# Designing a minibinder for an ERCC1-like protein

The target is the ERCC1-like central domain-containing protein from Tylenchoidea.

Target sequence, possibly a single domain: MEDLASPECSGVDSKRILPIATNESVGSFPSRLKINKKRQEGNPLIKYIRNVVFEWDSEIKSDFECSRNCGIVYLSAKYHKLHPGYIETRLKDLSRYRIKILLLLVNVDDPSFLLRDLNLLCYRVQITLVLSYSVEEAAEYVETFKKTENKNFEKALEDINKWKQQ

Starting binder: SKEEYMEQFNMLIDELQQVAAEKLKKKGKKKKSKKAKAALATAATEAREEFKDSSDDEDDSAALLRIIKKLLEKFKKIVE

In silico complex, binder last:
Amino acid sequence: MEDLASPECSGVDSKRILPIATNESVGSFPSRLKINKKRQEGNPLIKYIRNVVFEWDSEIKSDFECSRNCGIVYLSAKYHKLHPGYIETRLKDLSRYRIKILLLLVNVDDPSFLLRDLNLLCYRVQITLVLSYSVEEAAEYVETFKKTENKNFEKALEDINKWKQQ
Amino acid sequence: SKEEYMEQFNMLIDELQQVAAEKLKKKGKKKKSKKAKAALATAATEAREEFKDSSDDEDDSAALLRIIKKLLEKFKKIVE
Repeated sequence: MEDLASPECSGVDSKRILPIATNESVGSFPSRLKINKKRQEGNPLIKYIRNVVFEWDSEIKSDFECSRNCGIVYLSAKYHKLHPGYIETRLKDLSRYRIKILLLLVNVDDPSFLLRDLNLLCYRVQITLVLSYSVEEAAEYVETFKKTENKNFEKALEDINKWKQQ
Repeated sequence: SKEEYMEQFNMLIDELQQVAAEKLKKKGKKKKSKKAKAALATAATEAREEFKDSSDDEDDSAALLRIIKKLLEKFKKIVE
């Protein structure tokens, strides 16, 4: 039970946020991953977010915000069993995002019934269900969605820099 | 939604204009450079308008990449 992945616990602070320097240039701060502090501060997933810059933000309704258009609600299957009505309330917090993701940590032994029910719920409300089988894998999905949101900007800049070096 | 990508788009245009200016300086041809600078500015203005006018059917991030790639090719031709 100690791997309760739903993040309503406040917890230890995260030291992964880079300090915001007063000398910032516009090019130094592209869109950053936002993580809800109250719900996610104690989540063991946070220590595995290593490849993207993030900031804590208590104002976002999602658990992770990859961009203004992409939001993620994180759910532990163990937590869902204890609080089955919780997720329906949280999915409304994704209503403003064009890309809506439910990221599920599958941390129970017999998930088939739970997965069927969550899949039907996500289909009904047009939310993408993503399965992870460890907190490390869940963190990798969060990073991947963030990188996908930045992908086209980074490709464009890469093409410009290639020309610069020619 | 588009406002977020407008900031990214403008950063990319500024970087592209800076690279083009550096390449024109290396060539050292004042009269060709004056015409080239005007053409670069016109192309950048057209790209900004194209991004602002892009269809709601296209993802804004994809439009950003498409238009910047098109502008980059125009800049390469103008600079030589």

All structures and binding effects described here are computer predictions, not measurements.

## Step 1: Leucine in place of Gln8

Gln8, in the binder's first helix, rests against target Phe153. With leucine there, the design scores about level with the parent (the best design so far), which is retained. Leu8 adds contacts with target Phe29 and Pro30, but this extra nonpolar contact apparently achieves little alone.

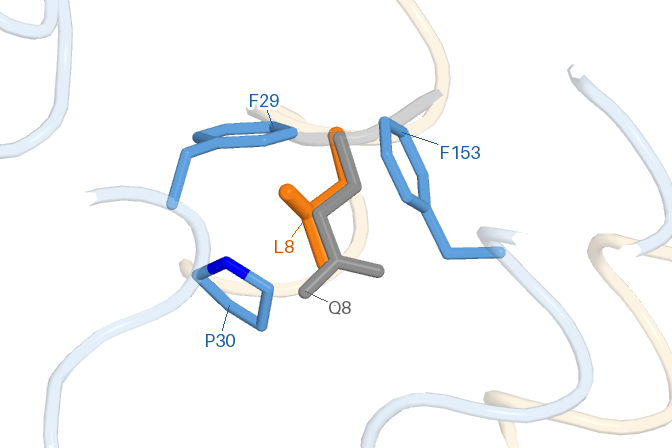
Leucine (orange) in place of Gln8 (gray), with target Phe29, Pro30 and Phe153 in blue. In every panel, a dashed line is a polar contact in that particular model; only those that persist from model to model count as bonds in the text.

## Step 2: Leucine in place of Val79

Val79, in the third helix, touches target Trp163. Predicted affinity hardly moves, so valine stays. Leucine meets the same ring and finds no new partner for its extra carbon.

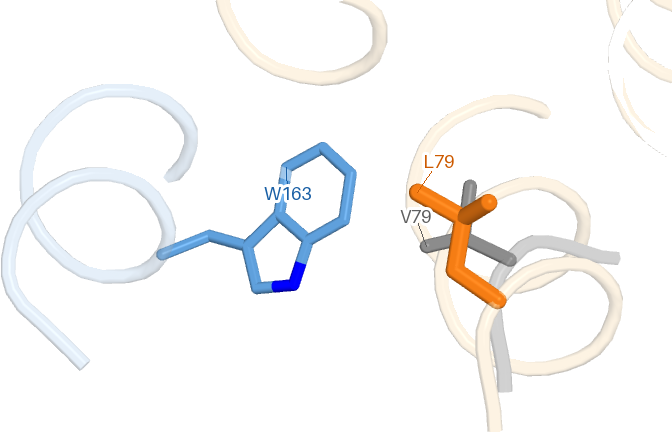
Leucine in place of Val79, beside target Trp163.

## Step 3: Leucine in place of Gln18

Gln18, in the first helix, has no lasting contact with the target. The replacement scores much like the parent and is set aside. Leucine finds no steady partner either, which probably explains the tie.

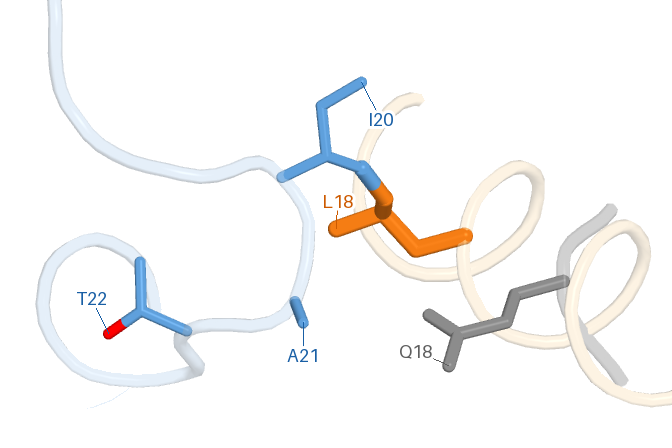
Leucine in place of Gln18, with target Ile20, Ala21 and Thr22.

## Step 4: Arginine in place of Lys69

Lys69, in the third helix, only grazes target Lys155 and Asp159. Arginine is expected to leave affinity about unchanged and is not kept. It does form a salt bridge with target Asp159, but such pairs often gain little when water competes for both charges.

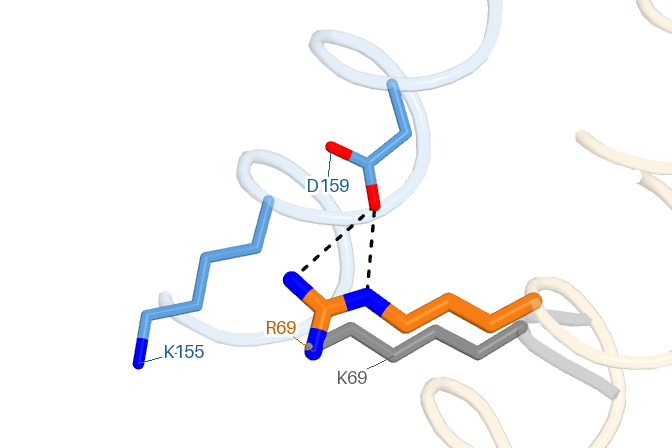
Arginine in place of Lys69, with target Lys155 and Asp159.

## Step 5: Aspartate in place of Glu4, leucines in place of Gln8 and Gln18

Binder Glu4 hydrogen-bonds to target Ser31 and the Arg68 backbone, and lies against target Ser67 and Arg68. Gln8 touches target Phe153, while Gln18 has no steady partner. Together, the replacements are expected to enhance affinity, and this design becomes the parent.

The binder settles into a different position. Asp4 forms a salt bridge with target Lys147, Leu8 nestles among target Thr144, Phe145, Thr148 and Phe153, and Leu18 brushes target Asn119. Binder Tyr5, Glu7 and Met11 gain contacts with target Thr148, Thr144 and Phe145, respectively. The new seating plausibly explains the gain. Neither leucine helps alone and Asp4 is untested alone, so no single replacement earns the credit.

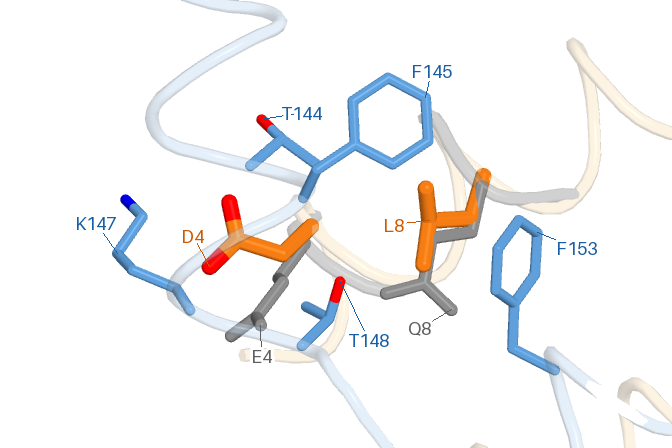
Aspartate in place of Glu4 and leucine in place of Gln8, with target Thr144, Phe145, Lys147, Thr148 and Phe153.

## Step 6: Phenylalanine in place of Leu8

Leu8 sits among target Thr144, Phe145, Thr148 and Phe153. Phenylalanine scores far below the parent and is dropped. The ring touches target Phe29 and Phe153, while the binder loses its Asp4 salt bridge and the hydrogen bond from Glu7 to target Thr144. It is probably too bulky for leucine's niche.

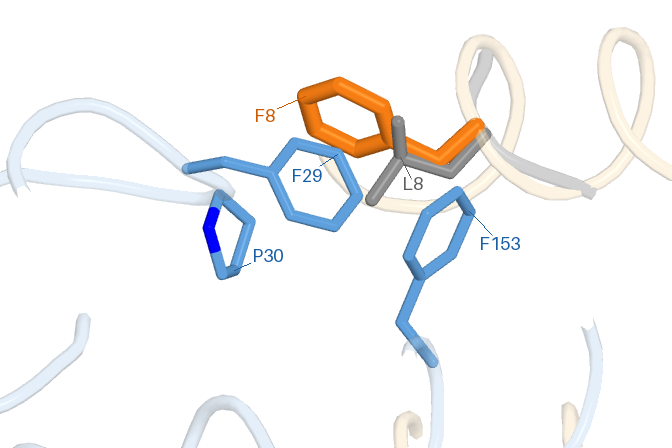
Phenylalanine in place of Leu8, with target Phe29, Pro30 and Phe153.

## Step 7: Alanine in place of Ser61

Ser61, in the third helix, touches and hydrogen-bonds to target Asn152. Alanine is expected to reduce affinity sharply, so serine stays. Ala61 bonds to that asparagine only through its backbone, and the binder shifts, breaking first-helix contacts with target Thr144, Lys147 and Thr148. The serine hydroxyl may help hold the whole binder in register.

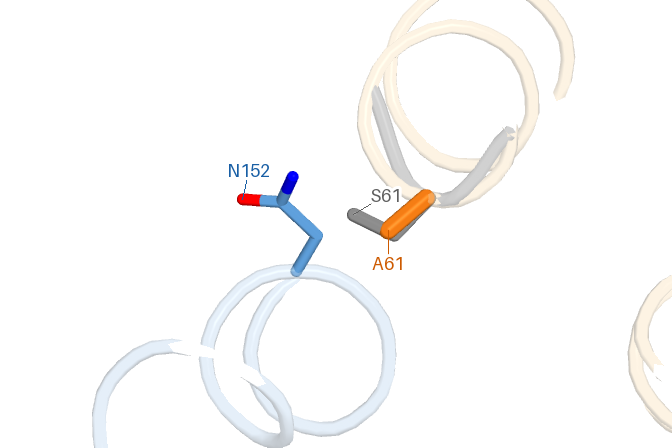
Alanine in place of Ser61, beside target Asn152.

## Step 8: Tryptophan in place of Val19, isoleucine in place of Ser61, glutamine in place of Leu65

Val19, in the first helix, contacts target Tyr123, Trp163 and Lys164. In the third, Ser61 bonds to target Asn152, and Leu65 lies against target Asn152, Lys155 and Ala156. The trio scores far below the parent and is discarded. No reliable bound arrangement emerges, so contacts cannot explain the loss. Crowding, the missing hydroxyl and a polar group at a packing site are all possible causes.

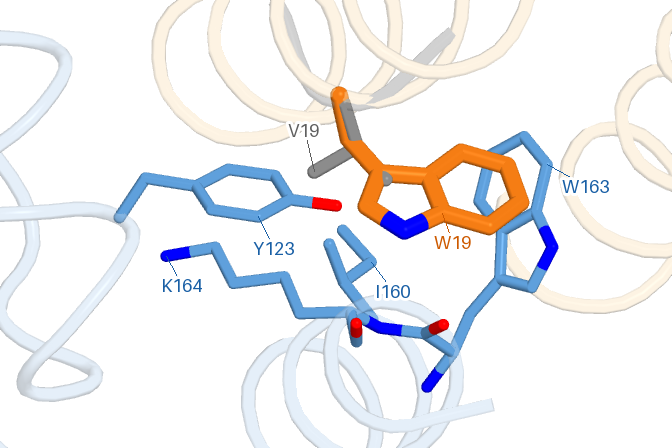
Tryptophan in place of Val19, overlaid on the parent's pose, with target Tyr123, Ile160, Trp163 and Lys164.

## Step 9: Phenylalanine in place of Leu8, aspartate in place of Ser61, arginine in place of Lys76

Leu8 occupies its niche by target Phe145 and Phe153, Ser61 bonds to target Asn152, and Lys76 leans on target Trp163. A large reduction in affinity is expected, and the parent stands. Asp61 keeps a hydrogen bond to target Asn152 and Arg76 adds one to target Gln166, but the binder shifts and Phe8 again meets target Phe29. Given step 6, phenylalanine could suffice for the loss, although the effects cannot be separated here.

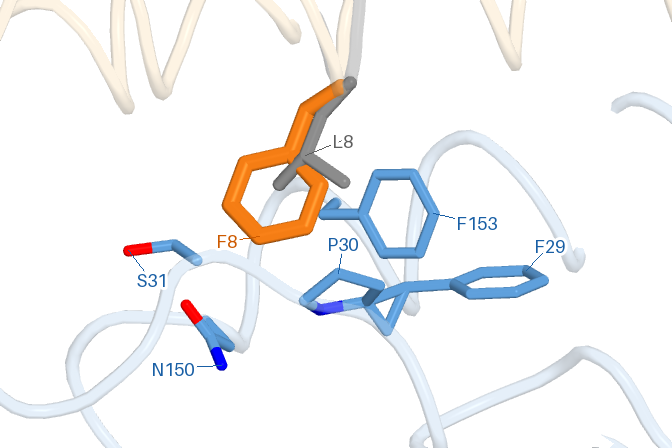
Phenylalanine in place of Leu8, with target Phe29, Pro30, Ser31, Asn150 and Phe153.

## Step 10: Leucine in place of Tyr5

Tyr5, early in the first helix, rests on target Thr148 and hydrogen-bonds to target Asn150. This variant scores below the parent and is not kept. Leu5 has no steady partner, and neighbouring contacts with target Thr144 and Lys147 disappear as the binder moves. Leucine presumably lacks the reach and the hydroxyl this site favors.

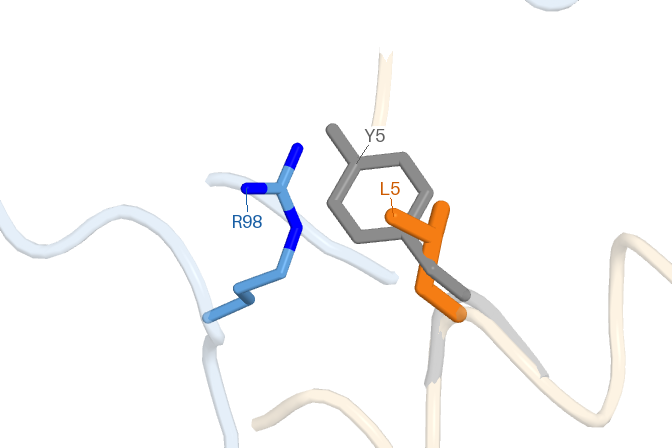
Leucine in place of Tyr5, with target Arg98.

## Step 11: Asparagine in place of Ser61

Here an amide replaces the hydroxyl at the position that bonds to target Asn152. The result scores far below the parent, so serine remains. Like alanine, Asn61 bonds to that residue through its backbone. Polarity alone seems insufficient, and serine's small size and bonding geometry probably matter.

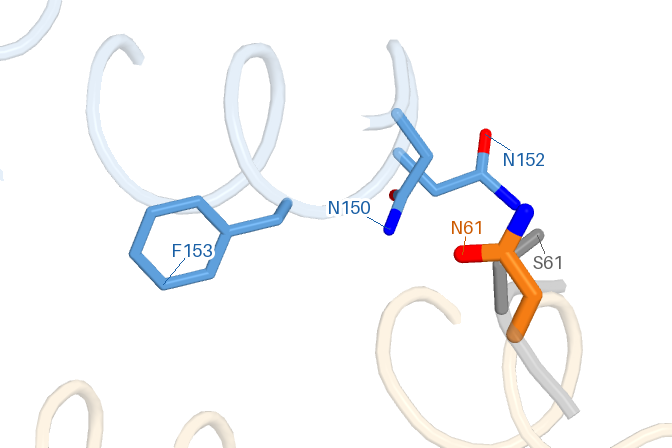
Asparagine in place of Ser61, with target Asn150, Asn152 and Phe153.

## Step 12: Glutamate in place of Lys52

Lys52, in the second helix, makes no lasting target contact. Reversing its charge is expected to enhance affinity, and the variant becomes the parent. Glu52 has no steady partner either. Elsewhere, binder Met11 gains target Thr128 and binder Lys23 loses target Lys164. These contacts do not explain the gain, which might reflect longer-range electrostatics.

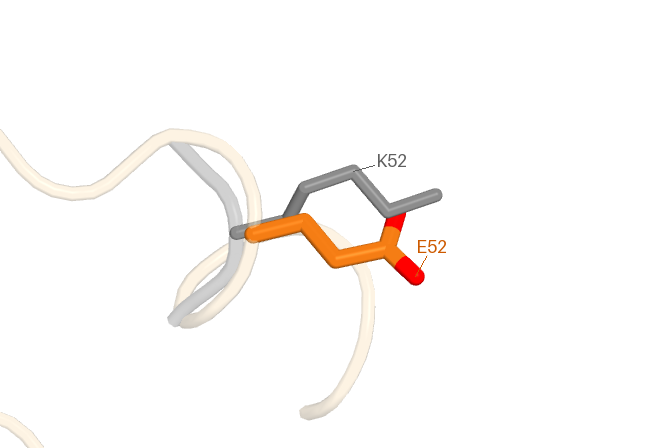
Glutamate in place of Lys52, with no target residue near enough to draw.

## Step 13: Isoleucine in place of Glu22

Glu22, late in the first helix, lies against target Tyr123. Isoleucine scores above the parent and is carried forward. It touches both Leu120 and Tyr123 of the target, a largely nonpolar patch that likely suits a branched hydrocarbon better than a carboxylate. Binder Glu15 also picks up target Thr128.

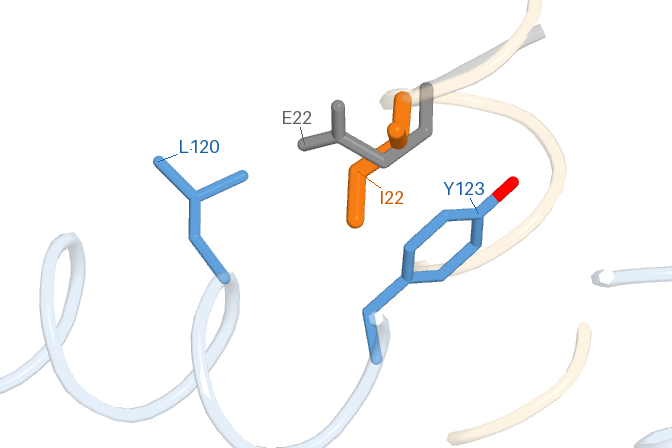
Isoleucine in place of Glu22, with target Leu120 and Tyr123.

## Step 14: Phenylalanine in place of Tyr5, tyrosine in place of Lys23, isoleucine in place of Leu65

Tyr5 engages target Thr148 and Asn150, Lys23 bonds to the backbone of target Trp163 and Gln166, and Leu65 covers target Asn152, Lys155 and Ala156. The combination is expected to reduce affinity greatly and is dropped. Tyr23 preserves lysine's contacts, but Phe5 and Ile65 both lose steady contact with the target. The missing hydroxyl and altered branching are therefore suspects, though neither is isolated.

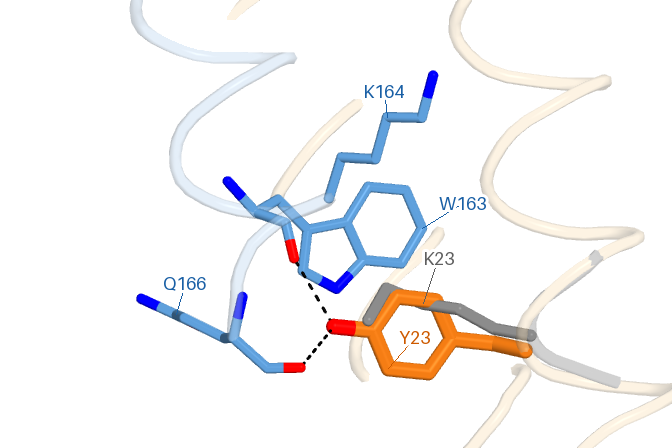
Tyrosine in place of Lys23, with target Trp163, Lys164 and Gln166.

## Step 15: Phenylalanine in place of Leu65

Leu65 lies across target Asn152, Lys155 and Ala156. Phenylalanine scores roughly even with the parent, and leucine stays. The ring meets the same residues, suggesting that there is room for bulk but little reward.

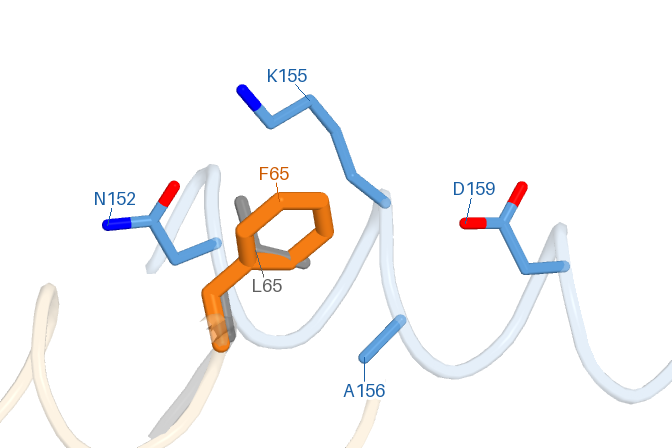
Phenylalanine in place of Leu65, with target Asn152, Lys155, Ala156 and Asp159.

## Step 16: Leucine in place of Lys76

Lys76, in the third helix, leans on target Trp163. No real change in affinity is expected, so the parent is retained. Leucine keeps the contact, which probably depends on the carbon chain more than the charge.

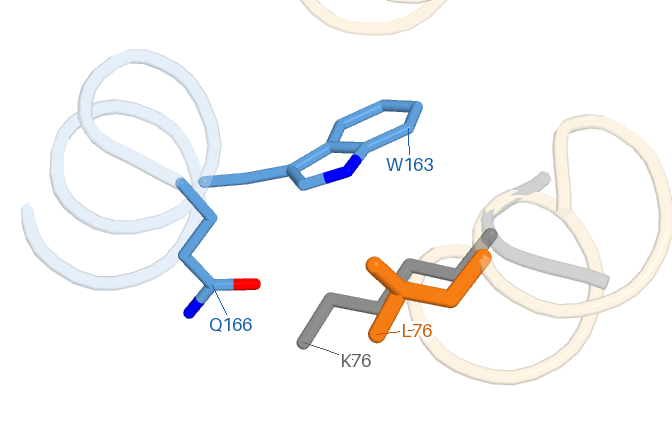
Leucine in place of Lys76, with target Trp163 and Gln166.

## Step 17: Tyrosine in place of Glu15

Glu15, midway along the first helix, touches target Thr128 and forms a salt bridge with target Lys164. Tyrosine scores far below the parent and is discarded. It reaches target Leu157 and Ile160 and hydrogen-bonds to target Asn161 and Lys164, yet the charge pair is gone, and binder Met11 and Val19 lose target Thr128 and Tyr123, respectively. The new contacts apparently cannot repay those losses.

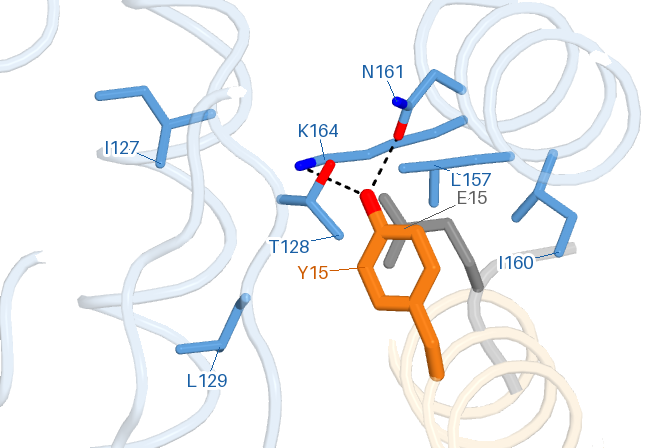
Tyrosine in place of Glu15, with target Thr128, Leu157, Ile160, Asn161 and Lys164.

## Step 18: Tyrosine in place of Asp4

Asp4 pairs with target Lys147 and touches target Thr148. The variant scores on a par with the parent, so aspartate remains. Tyr4 hydrogen-bonds to that lysine and lies along it and target Thr144 and Thr148, which may compensate for the lost salt bridge.

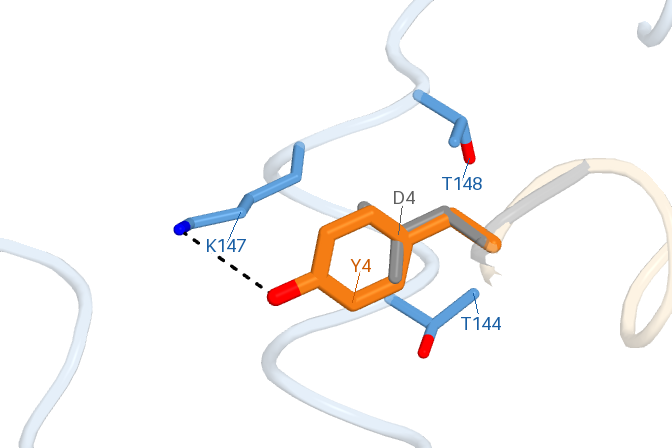
Tyrosine in place of Asp4, with target Thr144, Lys147 and Thr148.

## The final design and what the target wants

The best design is the one from step 13, carrying Asp4, Leu8, Leu18, Ile22 and Glu52. It scores far above the starting binder, and its interface is predicted with confidence.

Final binder: SKEDYMELFNMLIDELQLVAAIKLKKKGKKKKSKKAKAALATAATEAREEFEDSSDDEDDSAALLRIIKKLLEKFKKIVE

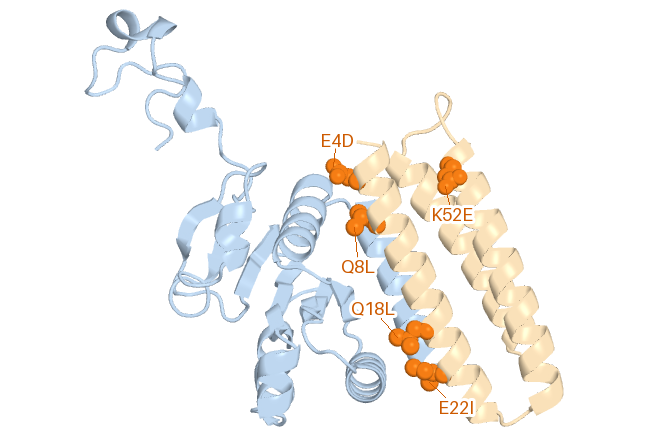
The final complex, with the target pale blue, the binder pale orange and side chains that differ from the start as orange spheres.

The predictions favor a nonpolar stripe along the binder's first helix. Leu8 and Met11 cover target Phe145 and Phe153, Leu12 and Leu16 meet target Ile160, and Ile22 lies on target Leu120 and Tyr123. Binder Leu16, Val19, Ala20, Lys23, Leu72, Phe75, Lys76 and Val79 surround target Trp163, while leucine or phenylalanine at binder position 65 covers target Ala156. Several of these positions are never varied, so their roles rest on modelled contacts alone.

Among the polar groups, the predictions favor Tyr5 near target Asn150, a small hydroxyl at position 61 for target Asn150 and Asn152, and glutamate at 15 opposite target Lys164. Binder position 4 accepts aspartate or tyrosine, and glutamate is preferred to lysine at 52 for unclear reasons.

They disfavor phenylalanine at binder position 8, tyrosine at 15, leucine at 5, and alanine or asparagine at 61. Extra contacts do not reliably raise predicted affinity, especially when they displace existing ones.